# Aromatic rings and mixed charges on acetolactate synthase

This site on acetolactate synthase from Rhodobacterales posed a problem of mixed chemistry. Aromatic rings lay among arginines and acidic side chains, so a binder had to cover greasy surface while finding partners for nearby charges and backbone groups.

Target sequence: MVPVPSGQHVELTEVLLDDTPGETWARFRFVAPQIARDGGDISYETAIADMDALCRGLILPYLEEYDLDPRRIVISLSDRDVPFGAADPDATQFFEAYRPNAADCIWEEF

Starting 69-residue minibinder: DELKEFVREVKKLEGENPEEFEKKYDVEIDPSLINESFILGMKPERLPDGSLVLIVLTYSGDYFTIKEK

The structures and the changes in binding were all predicted, and none was measured. Each mutant was built on the template, the best design up to that point, and compared with it.

## The binder's strand, loops and first helix

Serine in place of the binder's Gly41 was predicted to be neutral. Either residue only grazed the target's Phe110, so the added hydroxyl had little to work with. The template was kept.

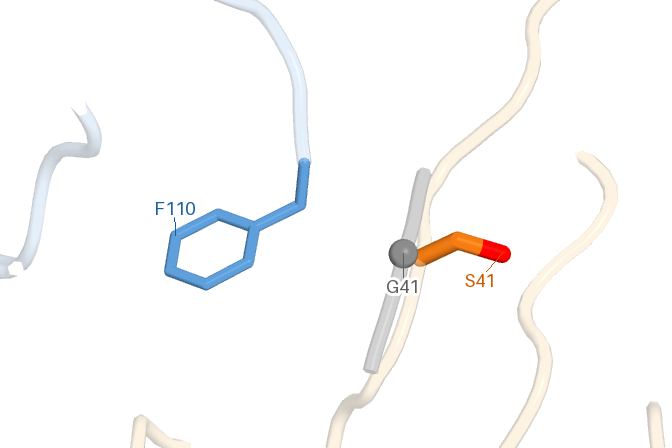
Serine in place of Gly41 near Phe110, with the old side chain gray, the new one orange and target residues blue. Here and below, any dashes link polar atoms that lie close in one sampled model; only those that persist from model to model count as bonds in the text.

Lysine in place of the binder's Tyr59 also made no real difference to the prediction. The tyrosine had hydrogen-bonded to the target's Asp18 and Arg27 and rested against Thr20 and Pro21, whereas lysine held no lasting contact. Those interactions apparently contributed little on balance, though tyrosine stayed for now.

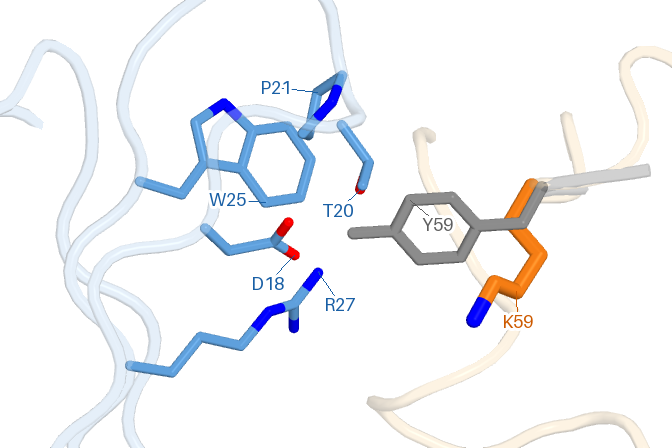
Lysine in place of Tyr59, with the target's Asp18, Thr20, Pro21 and Arg27.

A mutant with tryptophan in place of the binder's Lys4 and phenylalanine in place of Ser32 came out behind in the prediction and was dropped. Tryptophan reached the target's Glu109 as well as Trp107, and phenylalanine added Ala87 to the existing contact with Pro89. These broader contacts did not explain the decline.

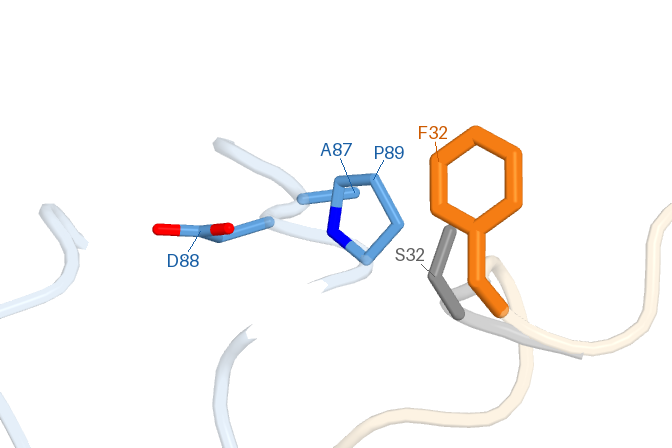
Phenylalanine in place of Ser32, beside the target's Ala87, Asp88 and Pro89.

With proline in place of the binder's Tyr59, predicted binding was about level, and the template stood. Proline, like lysine, gave up the tyrosine's contacts, further evidence that this loop position was tolerant.

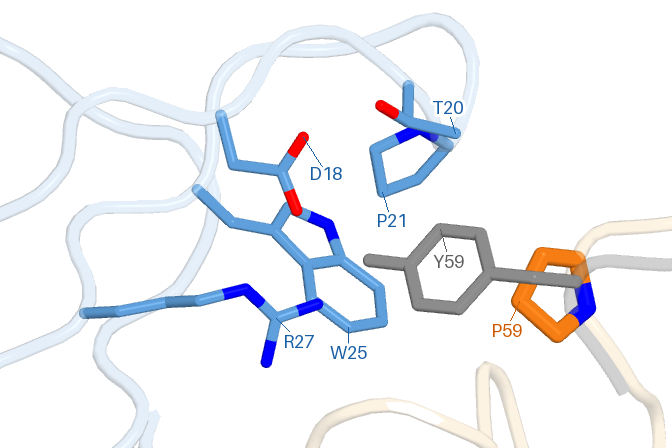
Proline in place of Tyr59, with the target's Asp18, Thr20, Pro21 and Arg27.

Phenylalanine in place of the binder's Lys4 was predicted to be neutral and was not adopted. Both side chains lay against the target's Trp107, and lysine's methylene groups seemingly served as well as a ring.

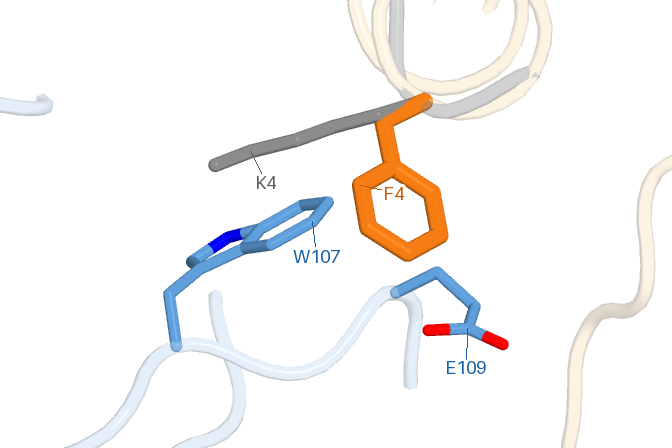
Phenylalanine in place of Lys4, near the target's Trp107 and Glu109.

The next mutant combined tyrosine in place of the binder's Val7, phenylalanine in place of Tyr25 and lysine in place of Tyr59. It came out ahead in the prediction and became the template. Valine had touched only the target's Glu109, but tyrosine also reached Trp107 and hydrogen-bonded to the backbone of Phe110. The binder's residue 25 had no sustained target contact in either form, and Lys59 merely brushed the target's Thr20 and Phe84. Tyr7 was a plausible source of the gain, although it was not tested alone.

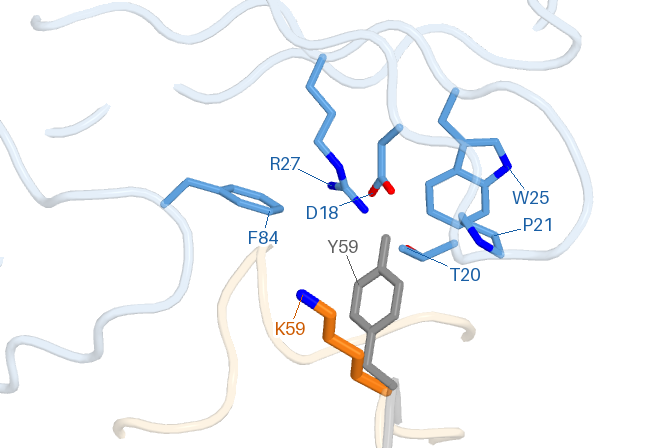
Lysine in place of Tyr59, among the target's Asp18, Thr20, Pro21, Arg27 and Phe84.

## Helical positions away from the contact surface

Leucine in place of the binder's Glu14, together with lysine in place of Glu22, was expected to help, and both were carried forward. Neither position made steady contact with the target before or after. Elsewhere, the binder's Lys11 regained contact with the target's Phe95 and its Phe38 met Gly85 and Ala86, while some other contacts lapsed. The effect was presumably indirect, perhaps through helix stability or reduced negative charge.

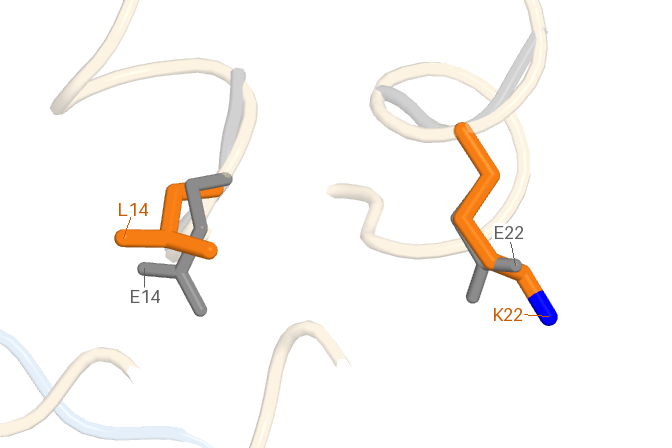
Leucine in place of Glu14 and lysine in place of Glu22, with no target residue near enough to be drawn.

## The central loop and its polar partners

Aspartate in place of the binder's Glu36, with lysine in place of Pro44, was predicted to be deleterious and was rejected. Glutamate had formed salt bridges with the target's Arg27 and Arg29, hydrogen-bonded to Ser76, and lain against Val74, Phe84 and Phe95. Aspartate, a methylene shorter, lost the Arg27 salt bridge and the Val74 and Phe84 contacts. The binder's Lys44 gained a salt bridge to the target's Glu109, but the shortened reach at position 36 may have mattered more.

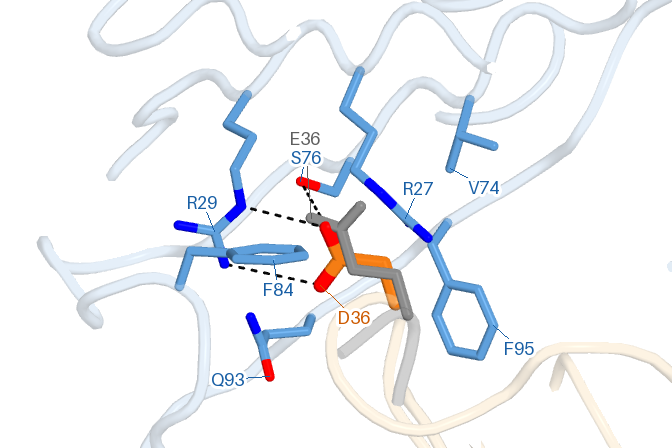
Aspartate in place of Glu36, with the target's Arg27, Arg29, Val74, Ser76, Phe84 and Phe95.

Arginine in place of the binder's Lys12, methionine in place of Glu36 and aspartate in place of Pro44 together fell far behind in the prediction, and none was kept. Arg12 still touched the target's Tyr44 but lost the salt bridge to Glu45. Met36, lacking a carboxylate for the arginines, retained only the target's Phe95, and Asp44 lost touch with Glu109, possibly through charge repulsion. Hydrogen bonds from the binder's Tyr7 and Lys11 also disappeared, so the damage was widespread.

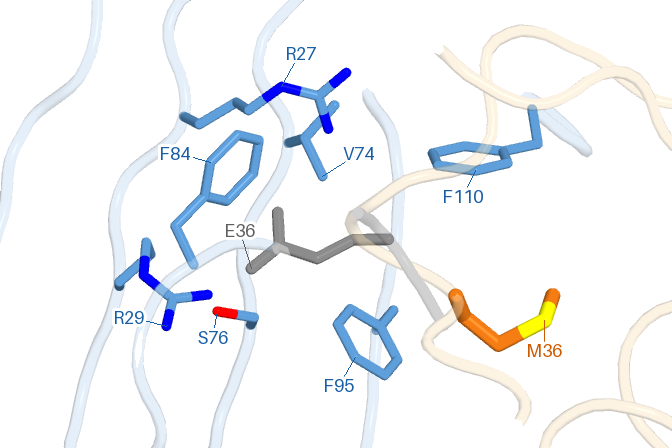
Methionine in place of Glu36, with the target's Arg27, Arg29, Ser76, Phe84 and Phe95.

Serine in place of the binder's Glu16 and aspartate in place of Ser37 were jointly expected to hurt, leaving the template unchanged. Ser16 escaped the like charge of the target's Glu45 but lost the hydrogen bond to the backbone of the target's Tyr44. Asp37 gave up a hydrogen bond to the target's Gly85 backbone and brought negative charge near Asp18. Either mutation could have been responsible, and a new salt bridge from the binder's Lys59 to that aspartate did not rescue the mutant.

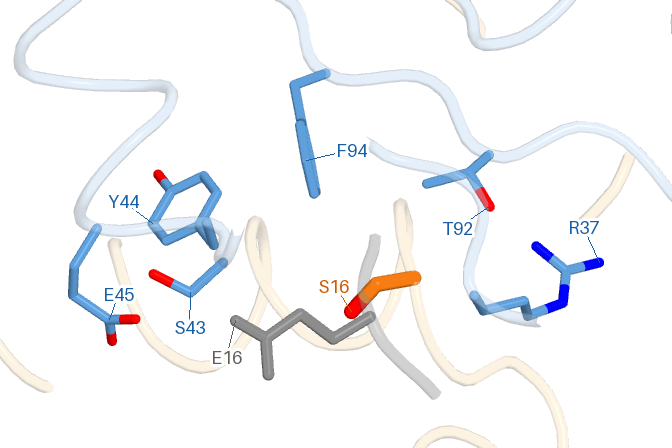
Serine in place of Glu16, near the target's Tyr44, Glu45 and Phe94.

Isoleucine in place of the binder's Phe38 was predicted to be beneficial and entered the template. The ring had rested on the target's Gly85 and Ala86, while isoleucine made no persistent target contact. Its neighbors shifted, however. The binder's Asn35 hydrogen-bonded to the target's Ala86 backbone and its Ile39 reached Phe95, although Ser37 lost its bond to Gly85. Farther off, the binder's Gly15 bonded to the target's Arg37. The smaller side chain may have let the loop settle more favorably.

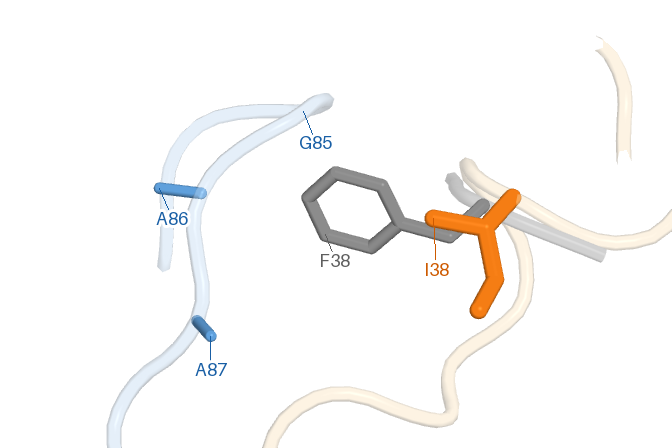
Isoleucine in place of Phe38, beside the target's Gly85, Ala86 and Ala87.

## The first helix and the target's aromatic residues

A mutant carrying tyrosine in place of the binder's Lys11 and isoleucine in place of Lys12 scored far below the template in the prediction and was discarded. Both new residues touched the target's Tyr44, but the salt bridges from Lys11 to Glu96 and from Lys12 to Glu45 were gone, as was Lys11's hydrogen bond to the Phe95 backbone. Lysine probably suited this patch because its hydrocarbon stem could cover a ring while its amine reached a carboxylate.

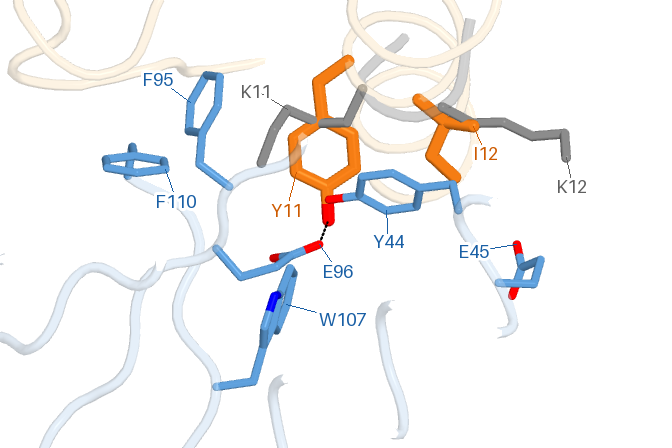
Tyrosine in place of Lys11 and isoleucine in place of Lys12, with the target's Tyr44, Glu45, Phe95 and Glu96.

Leucine in place of the binder's Lys4, paired with phenylalanine in place of Tyr7, was expected to hurt greatly and was set aside. Leu4 kept the contact with the target's Trp107. Phe7 lay against Trp107, Glu109 and Phe110 but had no hydroxyl to bond to the Phe110 backbone. The binder's Met42 also lost its main-chain hydrogen bond to that residue. Since position 4 had tolerated phenylalanine, the missing hydroxyl was the likelier cause.

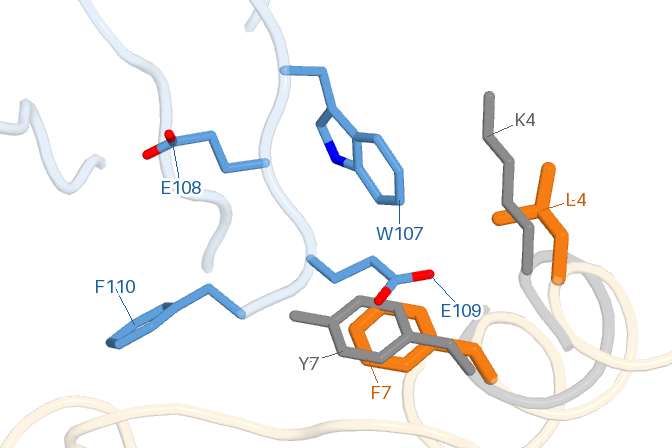
Phenylalanine in place of Tyr7 and leucine in place of Lys4, near the target's Trp107, Glu109 and Phe110.

A large predicted loss followed from leucine in place of the binder's Tyr7, isoleucine in place of Ser32 and leucine in place of Ser37, so the template held. Leu7 only skimmed the target's Trp107 and made no bond to Phe110. Ile32 stayed against the target's Pro89, and Leu37 touched Gly85 as well as Phe84. The binder's Glu36 lost its salt bridge to the target's Arg27, perhaps because its bulkier neighbor displaced the loop.

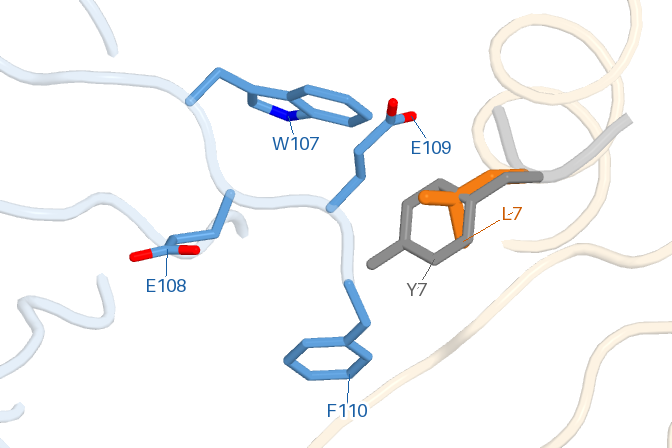
Leucine in place of Tyr7, with the target's Trp107, Glu109 and Phe110.

Tryptophan in place of the binder's Tyr7, leucine in place of Ile34 and methionine in place of Ser37 came out far behind in the prediction and went no further. The indole covered the target's Trp107, Glu109 and Phe110 without reproducing tyrosine's hydrogen bond. Leu34 lost a marginal contact with the target's Phe95. Met37 spread onto the target's Gly85, and again the salt bridge between the binder's Glu36 and the target's Arg27 broke.

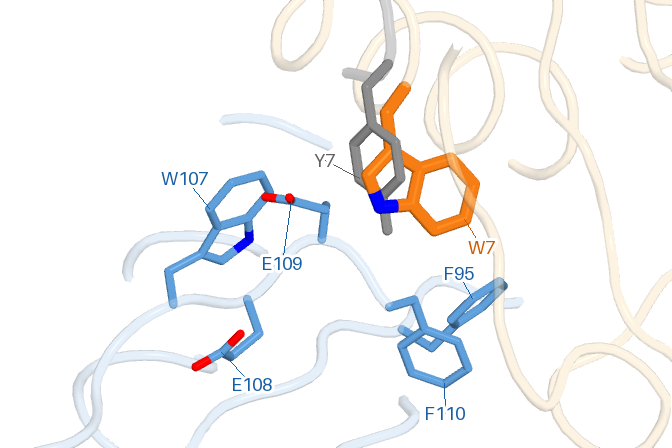
Tryptophan in place of Tyr7, with the target's Phe95, Trp107, Glu109 and Phe110.

Leucine in place of the binder's Tyr7, this time with glutamate in place of Leu40, was predicted to be strongly deleterious and was not retained. Leu7 touched the target's Trp107 and Glu109, but the hydrogen bonds from the binder's positions 7 and 42 to Phe110 were absent. Glu40 traded the target's Pro21 for Trp25, putting a charge against nonpolar surface, which may have added to the cost.

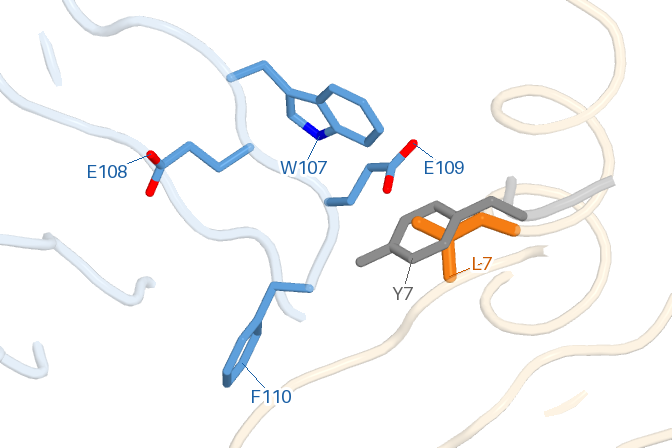
Leucine in place of Tyr7, shown beside the target's Trp107, Glu108, Glu109 and Phe110.

## The central loop and adjoining strand

Arginine in place of the binder's Lys4, isoleucine in place of Leu33 and alanine in place of Glu36 scored below the template in the prediction and were dropped. Arg4 remained on the target's Trp107, and Ile33 made fuller contact with Ala87. Ala36 kept its main-chain hydrogen bond to the target's Arg27 and its contact with Phe95, but lost the salt bridges, the Ser76 bond and the Phe84 contact. The missing carboxylate was the most plausible explanation.

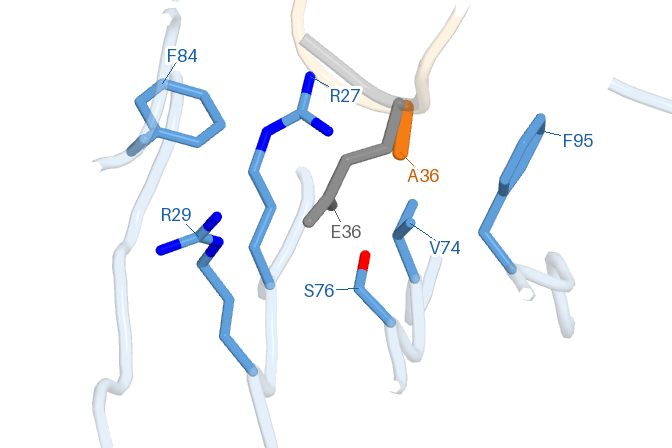
Alanine in place of Glu36, with the target's Arg27, Arg29, Ser76, Phe84 and Phe95.

Tryptophan in place of the binder's Ser37, with tyrosine in place of Pro44, was expected to hurt badly and was rejected. Trp37 added the target's Gly85 to the Phe84 contact, while the binder's new Tyr44 scarcely reached the target's Glu109, where proline had sat. The binder's Tyr7 and Met42 both lost their hydrogen bonds to the target's Phe110, suggesting that the added bulk had disturbed the fit.

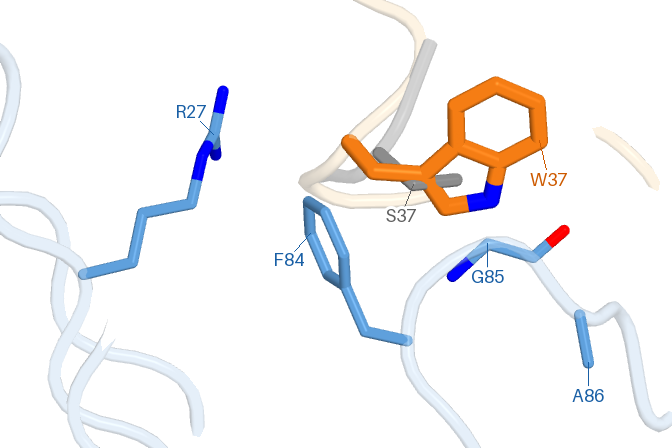
Tryptophan in place of Ser37, near the target's Arg27, Phe84, Gly85 and Ala86.

## What the site favors

The best design was the template formed when isoleucine replaced Phe38. It carried Tyr7, Leu14, Lys22, Phe25, Ile38 and Lys59, came out far ahead of the starting binder in the prediction, and had a confidently modelled interface.

Final sequence: DELKEFYREVKKLLGENPEEFKKKFDVEIDPSLINESIILGMKPERLPDGSLVLIVLTKSGDYFTIKEK

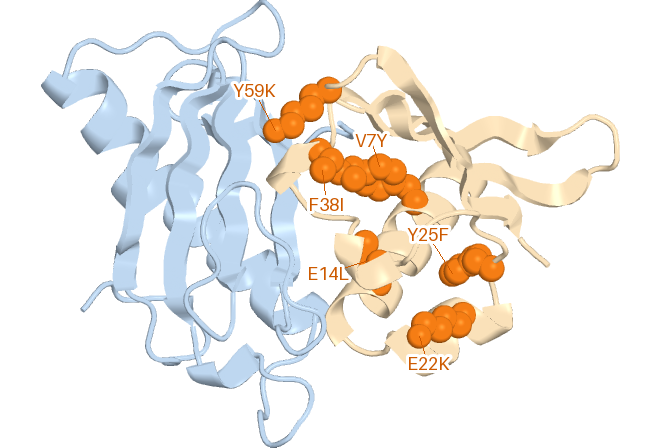
The final complex, with the target pale blue, the binder pale orange and side chains that differ from the start as orange spheres.

The predictions favored tyrosine at binder position 7, with its ring against the target's Trp107 and its hydroxyl at the Phe110 backbone, which the binder's Met42 also bonded to. They favored lysines at 11 and 12, running past the target's Tyr44 to Glu96 and Glu45, and glutamate at 36, long enough to engage both Arg27 and Arg29. Keeping the binder's Glu16, a small Ser37, a nonpolar Leu40 and Pro44 also looked preferable. These preferences were inferred from combined mutations, whereas single mutants showed a predicted advantage for isoleucine over phenylalanine at 38 and tolerance at 4, 41 and 59.

The predictions argued against shortening or neutralizing the binder's Glu36, and against bulk or negative charge at 37. Above all, they disfavored trading salt bridges and hydrogen bonds to the target's backbone for extra hydrophobic contact.